# Fitting a nanobody to the charged helices of VapC

How can a binder grip a surface where oily and charged side chains lie side by side? On this largely helical face of ribonuclease VapC, from an unclassified Chloroflexota bacterium, leucines and a phenylalanine sit among carboxylates and arginines. Covering the nonpolar groups risks stripping water from the charges, which then need new partners. Every structure and binding outcome described here was computed, not measured.

Target sequence: MSRVFVDTSALLALLDRADPRHEPARAAFETLADSELMTHGYVVAETIAVTRRRLGVEGVITLLDDILPVIDVAPVEPAMHVKAQALYRESLSSGTSFVDRVSLAVIERDGITSALALDPDLAGPGLTLLPPP

Starting nanobody: QVQLVESGGGLVQAGGSLRLSCVVSGSISGPPNNGWYRQAPGKQRELVAAISSIDSTYYVDSVKGRFTISKDNAKKTVYLQMNSLKPEDTADYFCNLRAILYRDLDVWGQGTQVTVSS

Modelled complex:
């Protein structure tokens, strides 16, 4: 079973045709059309907020009605939140966002080895980023 | 190649009705998002109504209860029924068809003018 984590950065690039990374993101999603895509609720919340501000209602309709239905959205459980918050507090100088700390925890928990992400903050041993940098 | 042709615009008295049509030619796999936009002179284009790939609808507040978006898949046509028209509805109206996931499609028609006289 090939599960792929989907990050905010990949969703934003897919949604915005004017983003110079749009075509690499679109191609990566197309390559993974038969894969099991998953994310978590904090990515969804972040993506909705940024999409609403940058692309307006039309972008949010695309996200909610076309894109999110093909992605499995896991809840962020209280223990996961607390763990991610502690890691974030310990690493404030790194620039890694809180949402990314939650993402890394989900990736570890679920043994995920591939991610749709354009932000290098998710890069690390054992995780392949798509599209490739 | 997918193309969109709008029709049904024209001059109408305030309080009147018009039905805009958007005929889709060409092939597309899977359902798209369809939208009607409008642009008045000197203003930015705004989304007026949408019907999504899952048949959910959206309307901007200024047209809720007056405008209805619908589609006829057999005729490959998207409609905008505009009732209780007001002078501020005067604009060029554009049909849009969008299918981004897997298909990377974003197509616009040439527009149809709606003029509402007081």
């Amino acid at each position: 079973m090939s599960r792929v984590f989907v990050d905010t950065s990949a969703l934003l690039a897919l949604l915005d045709r004017a983003d110079p990374r749009h075509e690499p993101a679109r191609a990566a999603f197309e390559t993974l059309a038969d894969s099991e895509l998953m994310t978590h609720g904090y990515v969804v919340a972040e993506t909705i907020a940024v999409t609403r501000r940058r692309l307006g209602v039309e972008g949010v309709i695309t996200l909610l009605d076309d894109i999110l239905p093909v992605i499995d959205v896991a809840p962020v459980e209280p223990a996961m939140h607390v763990k991610a918050q502690a890691l974030y507090r310990e690493s404030l100088s790194s620039g890694t966002s809180f949402v990314d700390r939650v993402s890394l925890a989900v990736i570890e928990r679920d043994g995920i080895t591939s991610a749709l992400a354009l932000d290098p903050d998710l890069a690390g041993p054992g995780l392949t980023l798509l599209p490739p940098p | 190649q997918v193309q969109l042709v709008e029709s049904g615009g024209g001059l109408v008295q305030a309080g009147g009705s018009l039905r805009l049509s958007c005929v889709v030619s060409g092939s597309i796999s899977g359902p798209p998002n369809n939208g009607w936009y409008r642009q008045a002179p000197g203003k930015q284009r705004e989304l007026v109504a949408a019907i999504s790939s899952i048949d959910s609808t959206y309307y901007v507040d200024s047209v809720k209860g007056r405008f209805t978006i619908s589609k006829d898949n057999a005729k490959k046509t998207v409609y905008l029924q505009m009732n209780s028209l007001k002078p501020e509805d005067t604009a060029d109206y554009f049909c849009n068809l969008r299918a981004i996931l897997y298909r990377d499609l974003d197509v616009w028609g040439q527009g149809t003018q709606v003029t509402v006289s007081s």

Numbering runs sequentially along each chain, not by an antibody scheme. All substitutions were in the nanobody, and each mutant was compared with its parent, the best design up to that point.

## 1. S53H, R98Y, L101I

This mutant was predicted to bind far less readily than the parent. No reliable pose emerged. Previously, Ser53 in CDR2 had hydrogen-bonded to the target's Asp66, while in CDR3 Arg98 had formed a salt bridge with target Glu58 and Leu101 had rested against target Phe29, Ile67 and Val70. Any of these could have been disrupted.

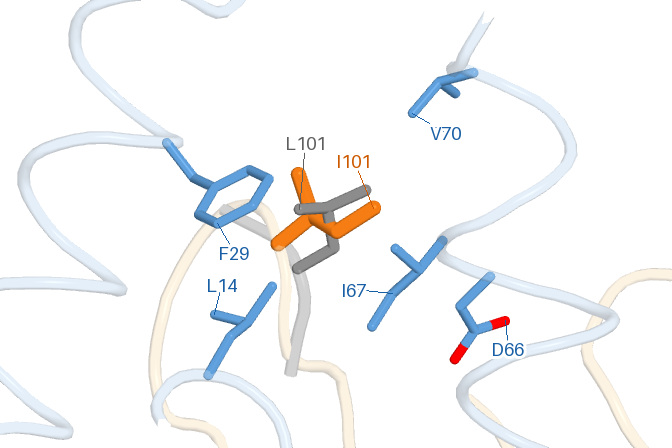
L101I near target Phe29, Ile67 and Val70, with the old side chain gray, the new one orange and target residues blue. The close-ups each come from a single predicted structure, whose polar contacts are dashed; a bond that most other predictions lack is treated as absent in the text.

## 2. S52R, S53N, Y58W, D106N

The predicted effect on binding was severely detrimental. The model could not place the mutant with confidence. Larger residues replaced the CDR2 serines that had hydrogen-bonded to target Asp65 and Asp66, and the tyrosine covering target Val57 and Ile61, so crowding was one possibility. D106N also removed a charge paired with target Arg17.

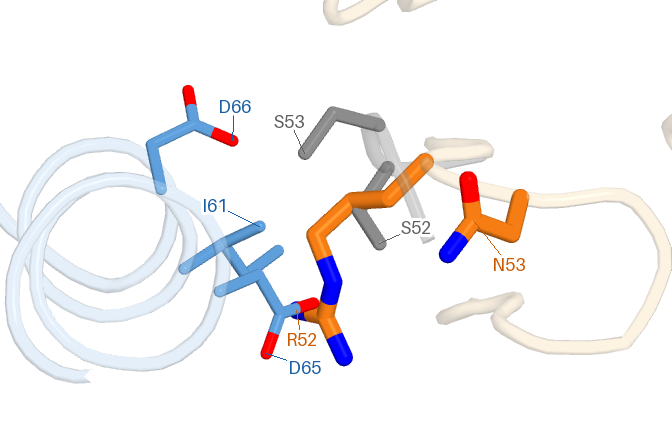
S52R and S53N, laid onto the parent's pose, near target Ile61, Asp65 and Asp66.

## 3. S53H, Y58F, I100T

In our computational screen, these substitutions greatly weakened binding. The pose was again uncertain. Besides replacing Ser53 and removing Tyr58's hydroxyl, they put a smaller, polar threonine where Ile100 had met target Leu14, plausibly a poor match for a hydrocarbon neighbor.

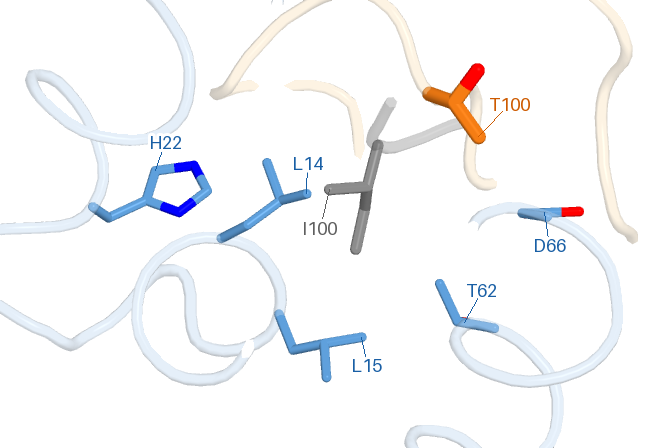
I100T, laid onto the parent's pose, near target Leu14, Leu15 and Thr62.

## 4. L101F, R103S

This CDR3 pair probably improved binding, according to the model. Phe101 kept the contacts with target Phe29 and Ile67 and traded Val70 for Leu14, suggesting that a broad ring suited this nonpolar patch. Position 103 had no stable contact before or after, though its contribution could not be separated. The nanobody's Asp106 lost its salt bridge to target Arg17. This mutant became the parent.

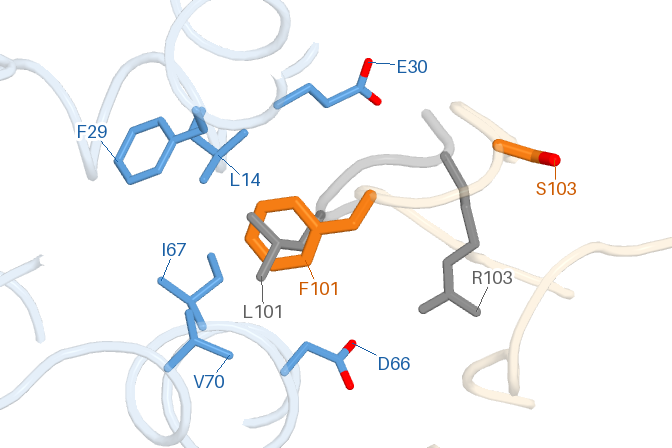
L101F and R103S near target Leu14, Phe29 and Ile67.

## 5. S52I, R98K, F101L, L105I

The resulting nanobody was expected to associate much less readily than the parent. It had no dependable pose. Isoleucine could not supply Ser52's hydrogen bond to target Asp65, and lysine kept Arg98's charge without the flat guanidinium group suited to pairing with target Glu58. Position 101 reverted to leucine, while Leu105 had only grazed target Arg17.

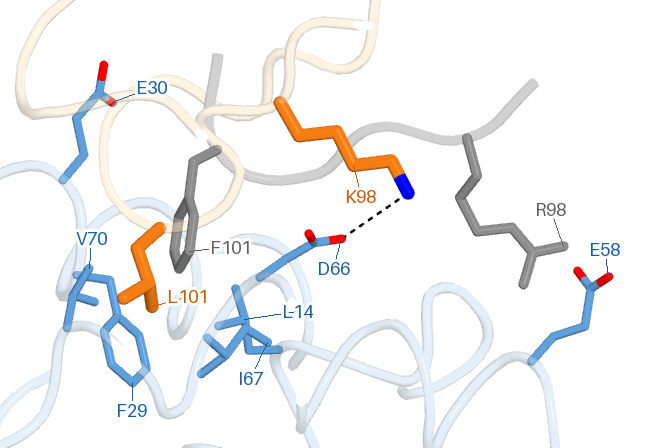
F101L and R98K near target Leu14, Phe29, Glu58 and Ile67.

## 6. I54K, R98H, F101H

The computed effect was strongly unfavorable. No convincing complex formed. Lysine replaced the isoleucine lying against target Asp65. Histidine, short and mostly neutral, seemed a poor stand-in for Arg98 beside target Glu58, and was more polar than Phe101 in its oily patch.

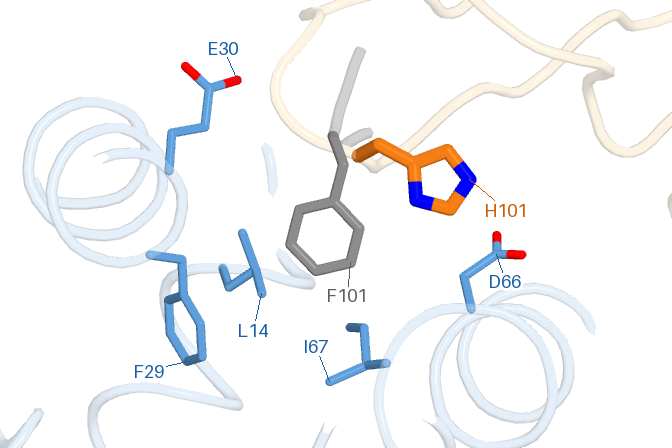
F101H, laid onto the parent's pose, near target Leu14, Phe29 and Ile67.

## 7. D104E, D106W

Our screen predicted much weaker binding for this pair. The binding mode was unresolved. In CDR3, Asp104 had formed salt bridges with target Arg17 and Arg26 and a hydrogen bond with His22, despite the nearby negative charge of Glu23. Glutamate's extra carbon may have upset that geometry, or tryptophan at 106 may have crowded Arg17.

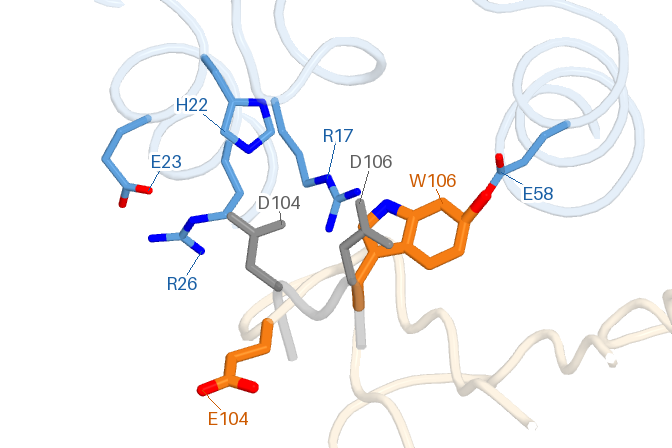
D104E and D106W near target Arg17, His22, Glu23 and Arg26.

## 8. P32Y, G35M, I54V, F101L

By the model's estimate, this combination probably strengthened binding. In CDR1, Tyr32 only brushed target Asp66 and Met35 found no lasting partner. Val54 stayed against target Asp65, while Leu101 touched Val70 in place of the phenylalanine's wider patch.

Unchanged nanobody residues shifted too: Pro31 met target Asp66 and framework Tyr37 and Leu47 met Glu58, though Tyr58 left Ile61. The benefit may have come from a reseated interface. All four substitutions were carried forward.

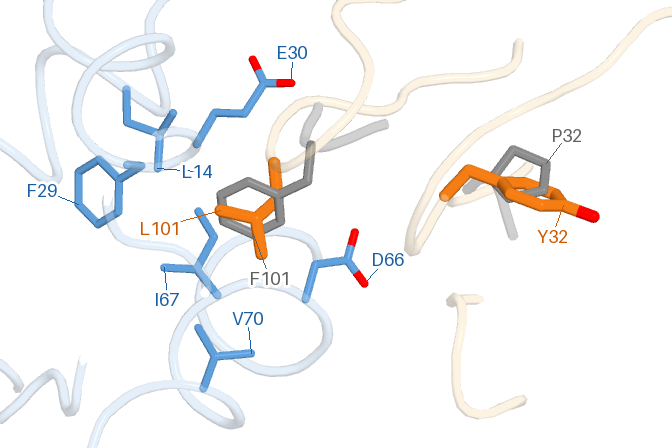
F101L and P32Y near target Phe29, Asp66 and Val70.

## 9. N33S, S56N, Y102G

This mutant was predicted to associate more readily than its parent. Ser33 gave up the asparagine's hydrogen bonds to target Thr62 and Asp66, but Asn56 in CDR2 turned a glancing contact with Asp65 into a hydrogen bond.

Tyr102 had leaned on target Ala33, whereas Gly102 hydrogen-bonded through its backbone to target Arg26 and Glu30. Ile100's backbone also reached Arg26, Leu101 moved from target Val70 to Leu14, and Met35 met target Glu58. Glycine's flexibility may have let CDR3 settle closer, although it was not tested alone. This became the new parent.

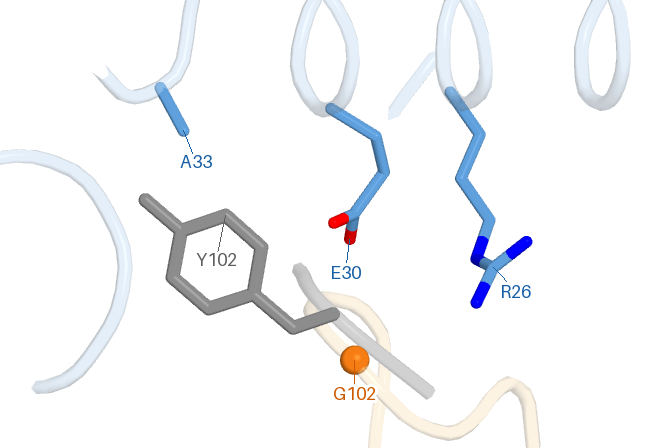
Y102G near target Arg26, Glu30 and Ala33.

## 10. S53D, I100F, L105N

The modelled effect on binding was heavily detrimental. No trustworthy pose was found. Asp53 put a negative charge where serine had bonded to target Asp66, inviting repulsion. Phenylalanine may also have been too bulky for Ile100's place against target Leu14 and Thr62. Leu105 had made little contact.

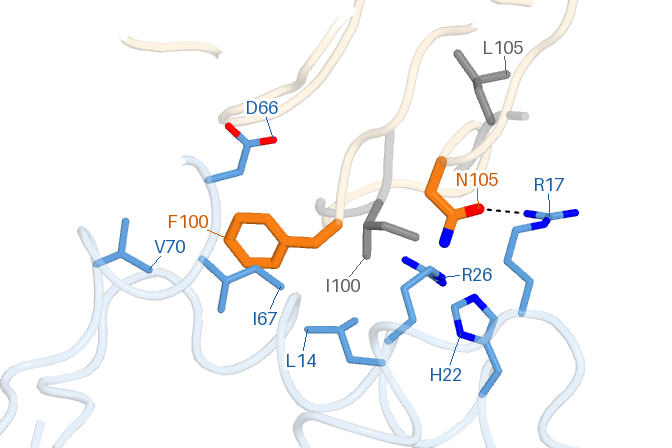
I100F and L105N near target Leu14, Arg17 and Arg26.

## 11. M35Y, S103Y, D104Y, D106W

These aromatic substitutions were predicted to weaken binding sharply. Tyr35 added hydrogen bonds to target Thr62 and the Glu58 backbone, Tyr103 skimmed Glu30, and Trp106 lay against Arg17. Tyr104 hydrogen-bonded to target Arg17 and His22 but could not reproduce aspartate's salt bridges. Ile100 lost its backbone bond to target Arg26, and Leu101 left Leu14. The new contacts apparently did not repay these losses.

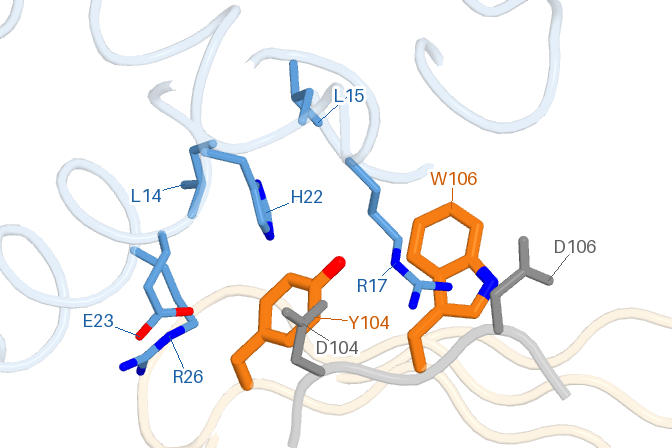
D104Y and D106W near target Arg17, His22 and Arg26.

## 12. P31N, I100V, D106S

The model indicated that this trio probably impaired binding severely. Yet Asn31 still touched target Asp66, Val100 still met Leu14 and Thr62, and Ser106 remained against Arg17. Position 100 no longer bonded to target Arg26 through its backbone, but the contacts hardly explained so large a drop.

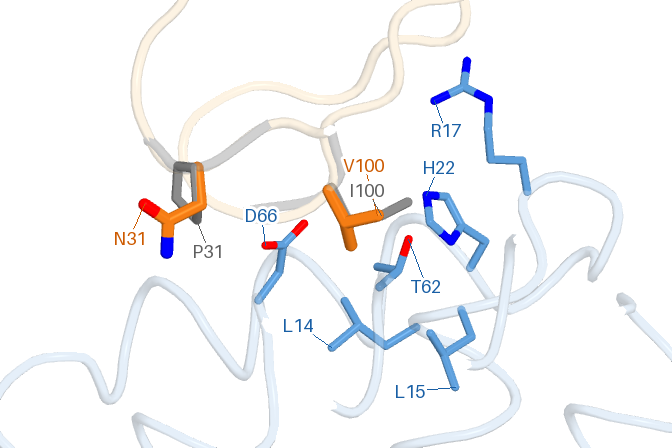
I100V and P31N near target Leu14, Thr62 and Asp66.

## 13. M35G, A99S, G102F

This nanobody was expected to bind far less readily than the parent. Gly35 lost methionine's contact with target Glu58, and Ser99 lost alanine's faint touch on Arg17. Phe102 leaned on target Ala33, as tyrosine once had, and the loop's backbone bonds to Arg26 and Glu30 vanished. That fitted the idea that a ring here held CDR3 away.

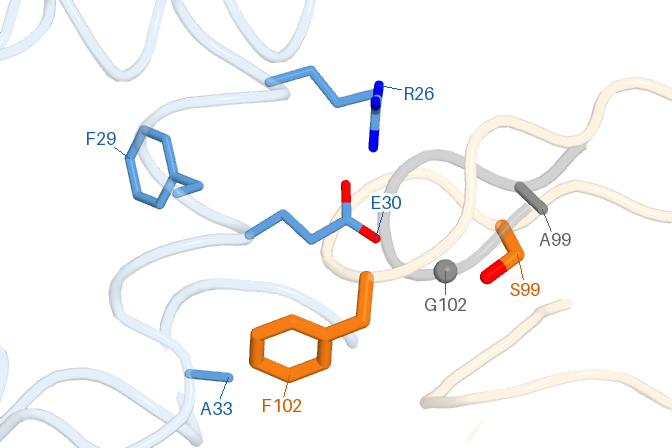
G102F and A99S near target Arg26, Glu30 and Ala33.

## 14. P31H, V54L, L101Y

The predicted effect was a large loss of binding. His31 let go of target Asp66, while Leu54 stayed against Asp65. Tyr101 met target Phe29 instead of Leu14 and Ile67, and backbone bonds from Ile100 to target Arg26 and Gly102 to Glu30 disappeared. Since phenylalanine had been accommodated earlier, the hydroxyl or the altered loop may have mattered more than ring size.

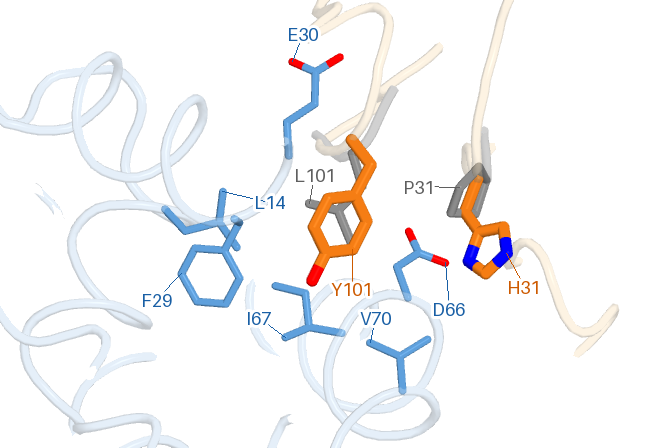
L101Y and P31H near target Leu14, Phe29 and Ile67.

## 15. S103V, D106N

In our computational screen, this pair weakened binding. Val103 grazed target Arg26 and Asn106 rested against Arg17, much like their predecessors. However, Leu101 lost target Leu14 and Gly102 lost its bond to Glu30, suggesting an indirect shift in CDR3.

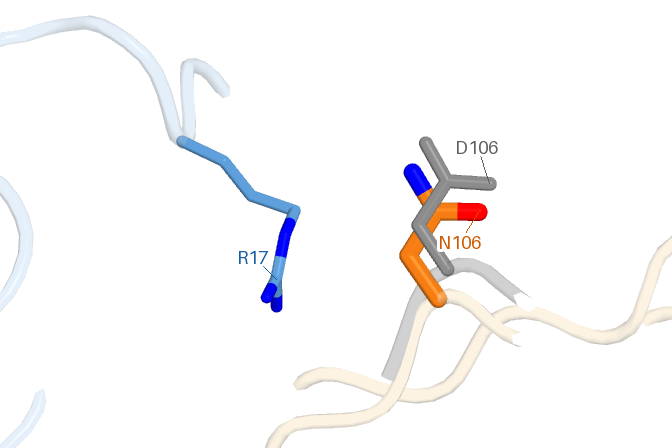
D106N beside target Arg17.

## What the predictions favor

Mutant 9 was the best overall, with a confidently modelled interface and far better predicted binding than the start. It carried P32Y, N33S, G35M, I54V, S56N, Y102G and R103S.

Final nanobody: QVQLVESGGGLVQAGGSLRLSCVVSGSISGPYSNMWYRQAPGKQRELVAAISSVDNTYYVDSVKGRFTISKDNAKKTVYLQMNSLKPEDTADYFCNLRAILGSDLDVWGQGTQVTVSS

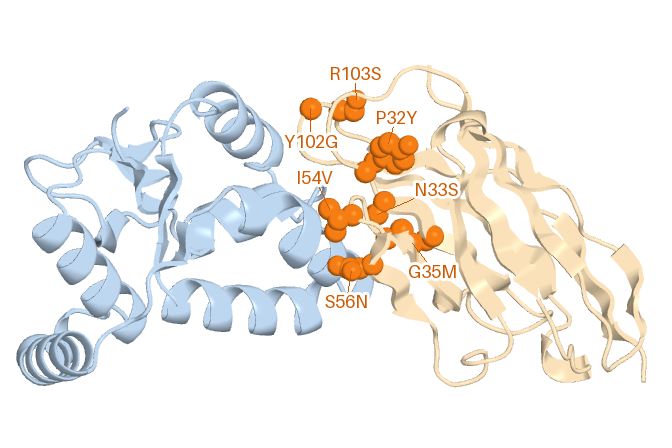
The final complex, with the target pale blue, the nanobody pale orange and side chains that differ from the start as orange spheres.

Substitutions always came in groups, so preferences at single positions remain inferences. In CDR3, the predictions favored nonpolar Ile100 and Leu101 against target Leu14, with Leu101 also reaching Ile67. They favored glycine at 102, with its backbone bonded to target Arg26 and Glu30, and the short carboxylate of Asp104 among target Arg17, His22 and Arg26.

The target's Asp65 and Asp66 were best met by small, neutral hydrogen-bond donors at nanobody positions 52, 53 and 56. Its Glu58 was surrounded by the nanobody's Met35, Tyr37, Leu47 and Arg98.

The predictions argued against rings at 102, polar groups at 100 or 101, and added bulk or negative charge on the CDR2 serines. Every mutant that replaced Ser53, Arg98, Ile100, Asp104 or Asp106 was predicted to bind worse, making these the positions to alter most cautiously.